The target is a winged helix DNA-binding protein from Microbacteriaceae.

Target sequence: MTPTVPRMDALESRAWLALVATSELLPAALDAQLRADAQLTHFEFMVLSGLMQAEHATMRSTDIASMVNSTLPRLSKVIGKLAARGLVERAENPKDARVTDVRLTSDGRKVLVHSLPGHLELVHELVIDRLDRQQLAALADILEPLVERLDPARRMLDVAPR

Starting minibinder sequence: MRSSEEAREFMAAKERLFRLAREGGSPEEFLEAFETMARNPENFGAVVFNLIQLGISKEEAEEAVRAYQAGEPEAKEKVLEVARKKLR

Here is the predicted structure of the unmutated complex.
């Protein structure tokens, strides 16, 4: 009997490759637009968006890292860049020097509000407008269980409450 | 946002606003949620941001919040007009 290593049939391979390609290409396209229009990476946009929605527009760095699915060292470097632009402010947490409180500034809010219409237009162009209502519902039904399996603690923020 | 209570009220109002846009509701319910979010002038950007996420143009969102926070006599009607366009 031939040793069995789990393999994909043609349909499984097609679905898997489409998912992988989308997961790589979509963030890259959004990043390119945000860099051109707002001098933000997509990662930076996600950080600012999360802060805009947070209580007092403030989050601990550990909570931000969880929300954007990042390591603390990577996030700390990005926060430093955003702070140098005056888009956020930070202060060290007195209980843990590796943790900072990060707050969105007035300028950060302005940059985010300026960039949002073009960002949403691109999301519509690339995804939303290419699908009918039934396909959009199916997409949500398919992806939600996958996200729940990958992120059971719900670290990545749902911008809608709950 | 000045206090933890204000922040919680803002977030609850935001949830109501998005639910109304998703599920429908009266323009008056939309206005009420909007007013809770917008009454603190420091929330200008946050309110505008959330209205844009609902599909309201940046220009219309900014004007609605500006007029309301400036106390203009027709500001509430501007918000109700926005609500009528967005609610089913």
């Amino acid at each position: 009997m031939t040793p069995t290593v789990p393999r994909m049939d043609a349909l499984e391979s097609r679905a898997w490759l489409a998912l992988v390609a989308t997961s790589e290409l979509l963030p890259a396209a959004l990043d390119a637009q945000l860099r051109a229009d707002a001098q933000l990476t997509h990662f930076e946009f996600m950080v600012l968006s999360g802060l805009m929605q947070a209580e007092h527009a403030t989050m601990r760095s550990t909570d931000i890292a969880s929300m954007v699915n990042s390591t603390l060292p990577r996030l700390s470097k990005v926060i430093g860049k955003l702070a140098a632009r005056g888009l956020v402010e930070r202060a060290e947490n007195p209980k843990d020097a590796r943790v900072t409180d990060v707050r969105l500034t007035s300028d950060g809010r302005k940059v985010l509000v300026h960039s949002l219409p073009g960002h949403l237009e691109l999301v519509h162009e690339l995804v939303i407008d290419r699908l009918d209502r039934q396909q959009l519902a199916a997409l949500a039904d398919i992806l939600e269980p996958l996200v729940e399996r990958l992120d059971p603690a719900r670290r990545m923020l749902d911008v809608a409450p709950r | 946002m000045r206090s933890s209570e204000e922040a919680r009220e803002f977030m609850a109002a935001k949830e109501r606003l998005f639910r109304l846009a998703r599920e429908g509701g009266s323009p008056e319910e939309f206005l009420e949620a909007f007013e809770t979010m917008a009454r603190n002038p420091e929330n200008f950007g946050a309110v505008v941001f959330n209205l844009i996420q609902l599909g309201i143009s940046k220009e219309e969102a900014e004007e609605a919040v500006r007029a309301y926070q400036a106390g203009e006599p027709e500001a509430k009607e501007k918000v109700l007009e926005v609500a009528r366009k967005k609610l089913r």

The structures and binding outcomes described here are all predicted by computation, and none has been measured.

What happens when the starting binder takes the mutations A46T and F49L? The modelled interaction gets weaker, and the starting design stays. Both changes lie in binder helix 3, where a small alanine becomes a polar, branched threonine and an aromatic ring gives way to a smaller leucine. Neither design can be placed reliably on the target, so contacts cannot explain the difference.

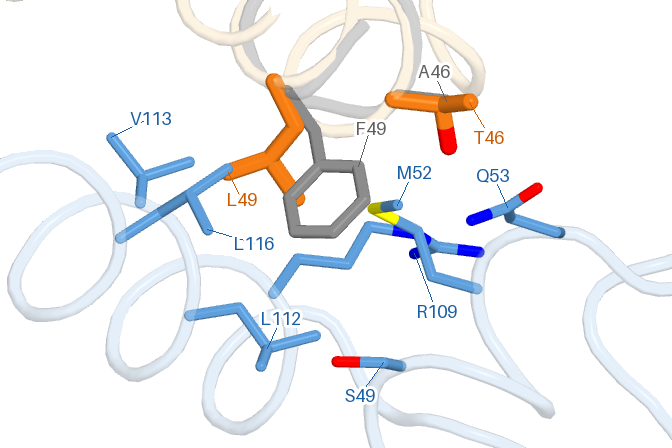
Binder mutations F49L and A46T, with old side chains in gray, new ones in orange and target residues, including Met52, Val113 and Leu116, in blue. Throughout, dashed lines are the polar contacts of just the one model drawn; the description keeps to bonds found in a majority of the models.

How does the starting design respond to G45Y, K58L and K86V? The predicted gain is large, making this the best design so far. The binder now has a defined position: its Tyr45, in helix 3, lies against target Arg109, Lys110 and Val113, and its Leu58, in helix 4, meets target His114. Binder Val86, in helix 5, makes no consistent contact. Unlike glycine, tyrosine can cover the long carbon stems of arginine and lysine, while leucine offers histidine an uncharged surface. Both plausibly help, though their shares cannot be separated.

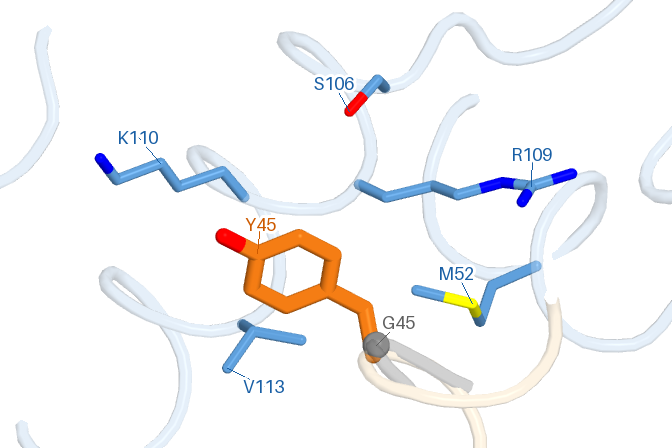
Binder mutation G45Y with target Arg109, Lys110 and Val113.

What do A46M, L58G and E62R do to this new design? The modelled interface deteriorates sharply, and the mutations are dropped. Beforehand, binder Ala46 grazes target Met52, while binder Leu58 rests on target His114 and binder Glu62 hydrogen-bonds to it. Afterwards, no reliable placement remains. Glycine removes the leucine's packing surface and arginine reverses the glutamate's charge, so the histidine may lose both partners at once.

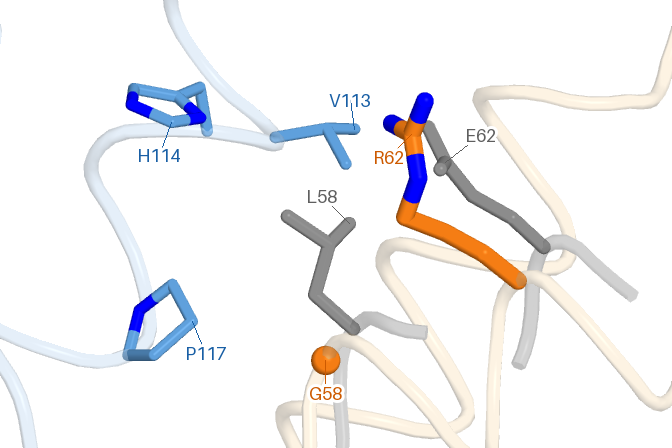
Binder mutations L58G and E62R with target Val113, His114 and Pro117.

What is the effect of pairing K14R with F49D? It is a large predicted loss, so the best design so far stands. In that design, binder Phe49 nestles among target Met52, Gln53, Leu112, Val113 and Leu116, whereas binder Lys14, in helix 1, only brushes target Gln53 and Pro161. The mutant has no dependable binding position. A likely cause is the cost of putting a short, charged aspartate into a mostly hydrophobic patch.

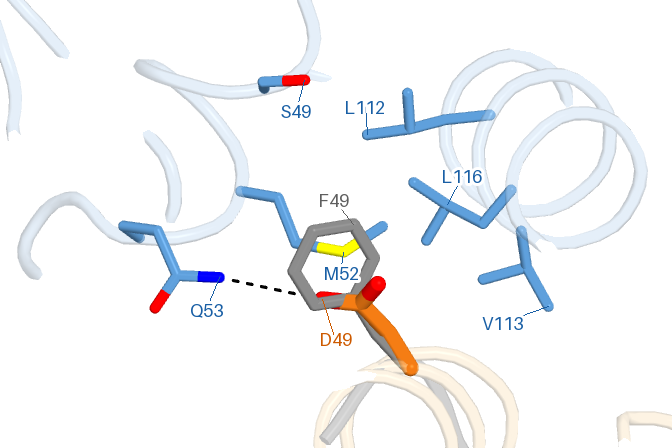
Binder mutation F49D with target Met52, Leu112, Val113 and Leu116.

How does a design carrying A7G, E15D and F49L fare? Its modelled interaction is much weaker, and it is set aside. Before the change, binder Ala7 sits against target Glu55 and binder Glu15 just reaches target Arg162; after it, the binder's placement is uncertain. Leucine keeps binder position 49 hydrophobic but may fill the patch less well than phenylalanine. Glycine could also loosen binder helix 1, so the blame may be shared.

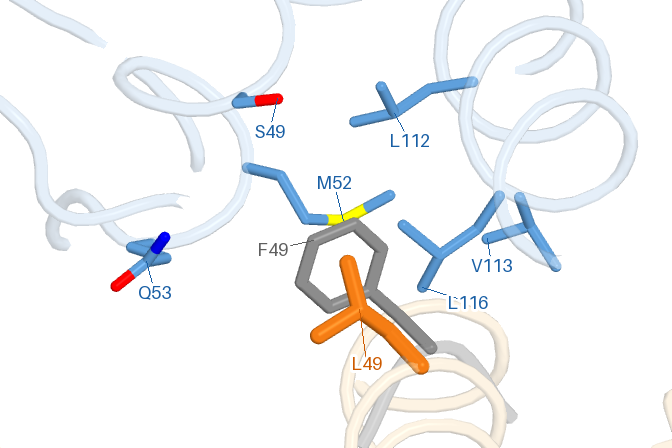
Binder mutation F49L with target Met52, Gln53, Leu112 and Leu116.

What follows from Y45N, A46I and I52Y, all in binder helix 3? The predicted effect is strongly negative, and none is kept. In the best design so far, binder Tyr45 covers target Arg109, Lys110 and Val113, binder Ala46 skims target Met52, and binder Ile52 leans on target Leu116 and Pro117. The new design has no trustworthy arrangement on the target. Asparagine lacks the ring's broad surface, and the two enlarged side chains may crowd the interface.

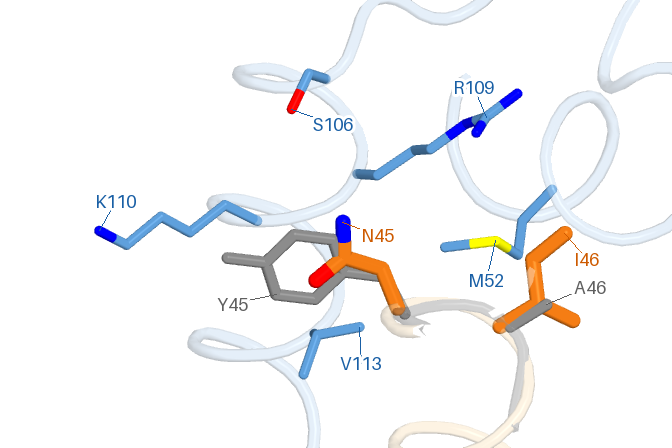
Binder mutations Y45N and A46I, overlaid on the earlier design's pose, with target Met52, Arg109, Lys110 and Val113.

Where do F18M and I52R lead? They bring a large predicted loss and are discarded. Binder Phe18, in helix 1, has only a glancing contact with target Pro161, while binder Ile52 fits against target Leu116 and Pro117. Those nonpolar side chains offer nothing to balance an arginine's charge, which may be why the mutant cannot be positioned with any certainty.

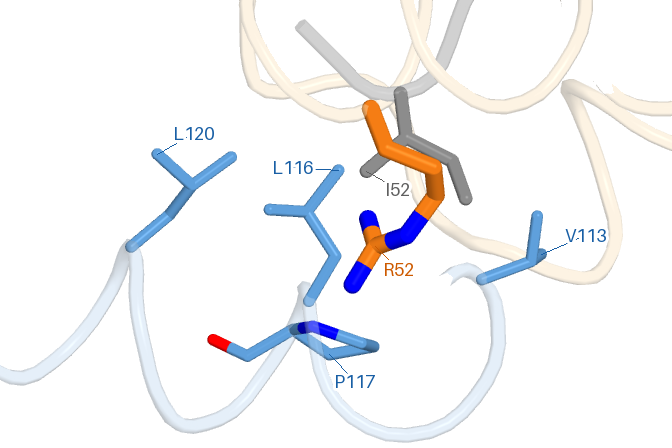
Binder mutation I52R with target Val113, Leu116, Pro117 and Leu120.

What about R2I and S4D, near the binder's amino terminus? The modelled interface improves, and this becomes the best design so far. Binder Ser4 only brushes target Glu55 and His56, but Asp4 forms a hydrogen bond to that histidine, a natural partner for a carboxylate. In the adjoining binder loop, Ile2 lightly touches the same histidine, where Arg2 has no lasting contact.

Elsewhere, binder Met11 comes to rest on target Glu55, and target Pro117 now meets binder Leu58 instead of binder Ile52. The hydrogen bond is an appealing explanation, but these shifts could matter too.

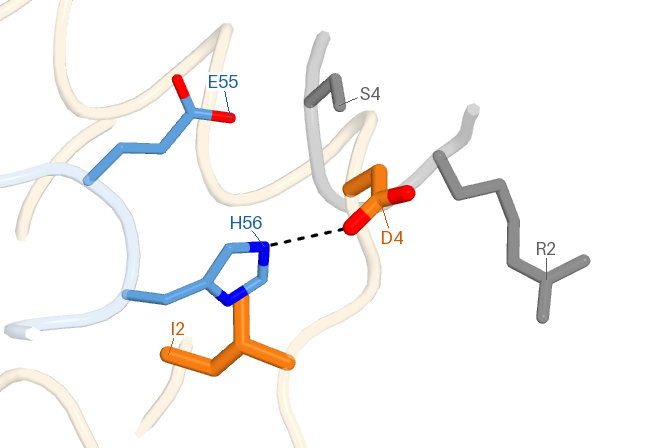
Binder mutations S4D and R2I with target Glu55 and His56.

How do D4H, A7R and M11N in binder helix 1 affect that design? The modelled interaction gets far weaker, so they are not carried forward. Binder His4 loses the aspartate's hydrogen bond to target His56, and binder Asn11 loses the methionine's contact with target Glu55. Where binder Ala7 fits against both target residues, Arg7 merely grazes target Ala54 and Glu55. Target Pro117 also passes from binder Leu58 back to Ile52. The target loop seems to reward a close fit more than an opposite charge near its glutamate.

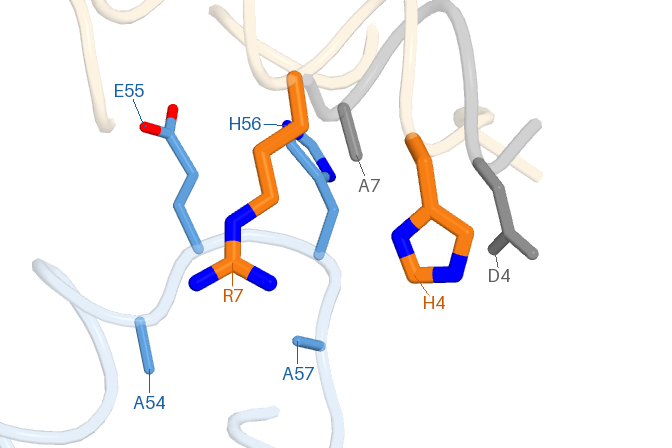
Binder mutations A7R and D4H with target Ala54, Glu55 and His56.

What comes of N50F and Q53L in binder helix 3? The predicted effect is positive, and both join the best design so far. Binder Asn50 has no regular partner on the target, whereas Phe50 lies against target Gln53. The binder's own Gln53 only skims target Gln53 and Leu116, and its replacement, Leu53, settles onto target Leu116. Exchanging two polar amides for nonpolar side chains probably extends the buried surface around binder Phe49, although neither mutation is tested alone.

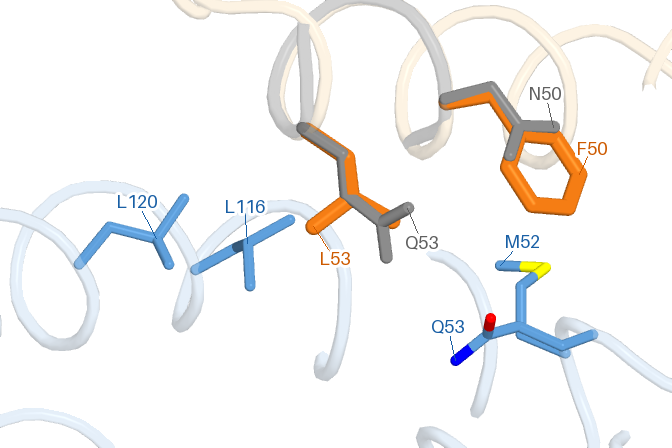
Binder mutations Q53L and N50F with target Met52, Gln53 and Leu116.

What changes when S3T and F50E are added? The result is a predicted loss, and the previous design is retained. Binder position 3, in a loop, makes light contact with target His56 as either serine or threonine. Binder Glu50, however, gives up the ring's contact with target Gln53. Since asparagine also fails to engage there, a broad nonpolar side chain appears the better match.

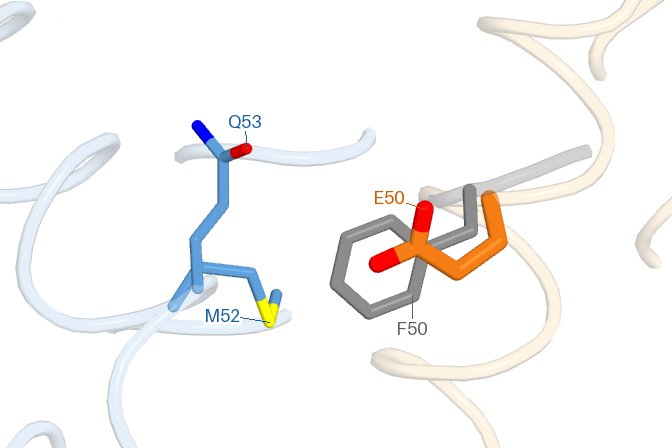
Binder mutation F50E with target Met52 and Gln53.

How does the combination of A7G and F49V compare? The modelled interface deteriorates greatly, and both mutations are left behind. Binder Val49 still reaches target Met52, Val113 and Leu116, but misses target Gln53 and Leu112, which phenylalanine also covers. Binder Gly7 keeps only a faint touch on target Glu55, in place of alanine's fit against Glu55 and His56, and the hydrogen bond from binder Asp4 to target His56 disappears. Both replacements may simply be too small.

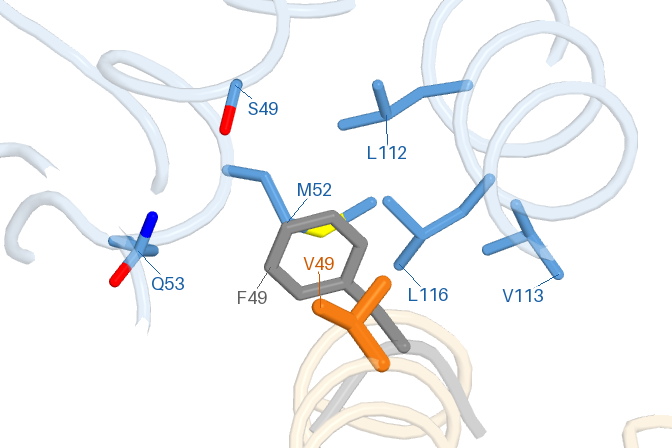
Binder mutation F49V with target Met52, Gln53, Leu112, Val113 and Leu116.

What do Y45Q and V48W bring to binder helix 3? Their predicted effect is strongly negative, leaving the best design so far unchanged. Binder Gln45 holds on to target Arg109 but loses tyrosine's contacts with target Lys110 and Val113. Binder Trp48 meets target Val113 just as valine does. Binder Leu53 picks up target Pro161, while binder Glu62 loses its hydrogen bond to target His114. The missing tyrosine ring may be costly, and the bulky tryptophan may nudge the binder out of line.

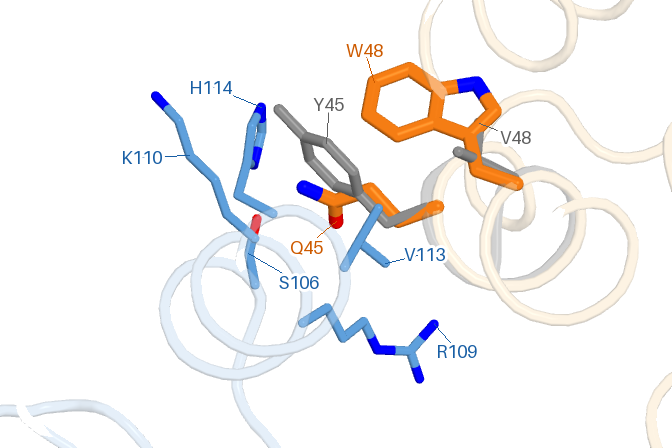
Binder mutations Y45Q and V48W with target Arg109, Lys110, Val113 and His114.

What is the outcome with D4G and T36V? The modelled interaction weakens, and the pair is not adopted. Binder Gly4 only brushes target Glu55 and His56, without the hydrogen bond that aspartate makes to the histidine. Binder position 36, in helix 2, has no persistent target contact in either form. The lost bond is the likelier cause, though an effect on the binder's own fold is possible.

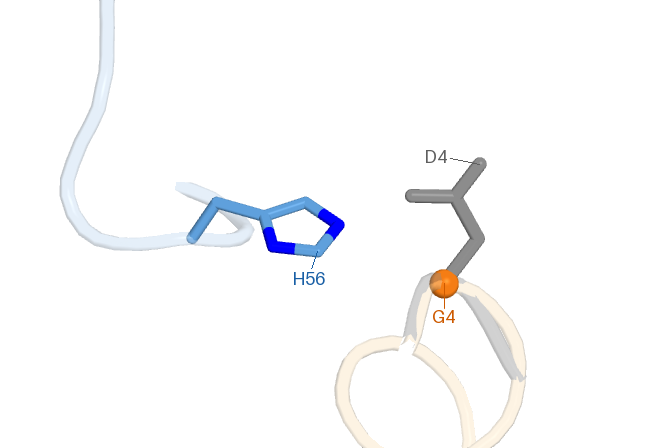
Binder mutation D4G with target His56.

How does the binder fare with two histidines, A7H and M11H? It shows a predicted loss, so neither stays. Binder His7 keeps alanine's contact with target Glu55 but not with target His56, and binder His11 lacks methionine's hold on target Glu55. A new backbone hydrogen bond between binder Ile2 and target His56 does not make up the difference. Rigid, polar rings may follow this loop less closely than a compact alanine and a flexible methionine.

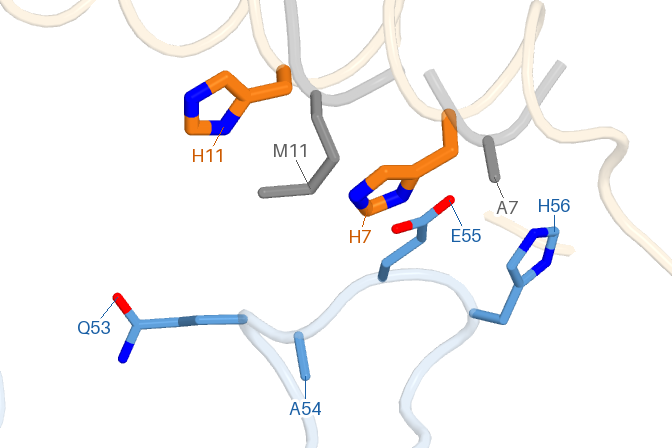
Binder mutations A7H and M11H with target Ala54, Glu55 and His56.

What results from R22E, F49Q and L58F together? The modelled interaction becomes much weaker, and the design is rejected. Before these mutations, binder Arg22 in helix 1 hydrogen-bonds to the backbone of target Arg162, binder Phe49 fills the hydrophobic patch, and binder Leu58 rests on target His114 and Pro117. With them, no credible placement emerges. Glutamate cannot donate hydrogen bonds as arginine does, glutamine is polar, and phenylalanine is bulkier than leucine, so any of the three could contribute.

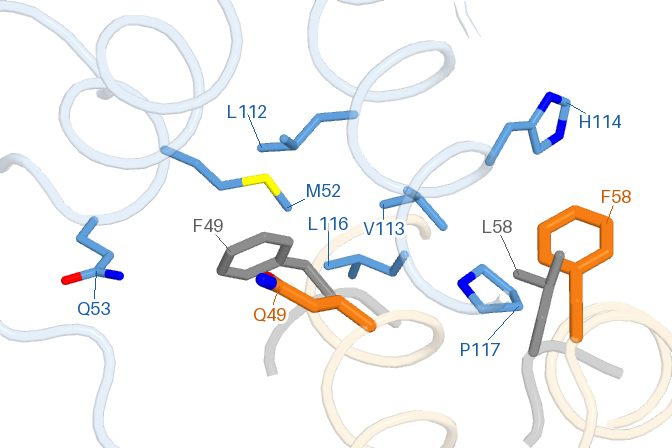
Binder mutations F49Q and L58F with target Met52, Val113, His114, Leu116 and Pro117.

The best design overall carries R2I, S4D, G45Y, N50F, Q53L, K58L and K86V, and represents a large predicted gain over the start, with a confidently modelled interface.

Final sequence: MISDEEAREFMAAKERLFRLAREGGSPEEFLEAFETMARNPENFYAVVFFLILLGISLEEAEEAVRAYQAGEPEAKEKVLEVARKVLR

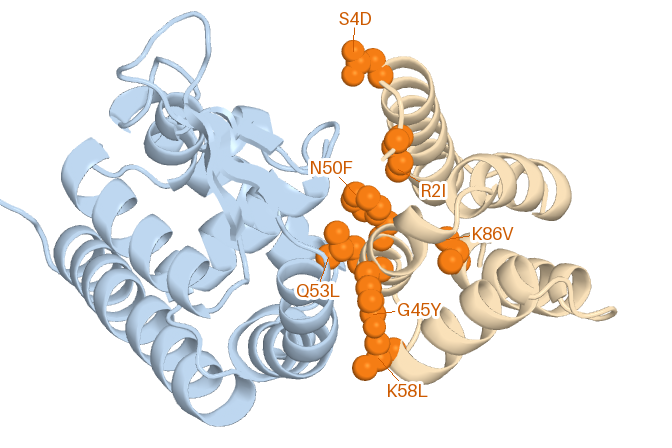
The whole final complex, with the target in pale blue, the binder in pale orange and side chains that differ from the start as orange spheres.

The predictions favor a binder whose helix 3 presents a broad nonpolar face. Binder Phe49 spans target Met52, Gln53, Leu112, Val113 and Leu116, and binder Tyr45 covers target Arg109, Lys110 and Val113. Around these rings, binder Phe50 meets target Gln53, binder Val48 meets target Val113, and the binder's aliphatic Ile52 and Leu53 share target Leu116.

At the edges, the predictions favor close packing paired with hydrogen bonds. Binder Asp4 and Glu62 offer carboxylates to target His56 and His114, respectively. The binder's small Ala7 and flexible Met11 fit the target loop at Glu55, and binder Leu58 covers target His114 and Pro117. Hydrogen bonds involving backbone link binder Arg22 to target Arg162 and binder Glu42 to target Arg109.

Because every design changes several residues, the preferences at single positions remain inferences. Taken together, the predictions argue against giving up the rings at binder positions 45, 49 and 50, putting charge or extra bulk at 52, using glycine or large side chains at 7 and 58, making 11 polar, or removing the acids at 4 and 62.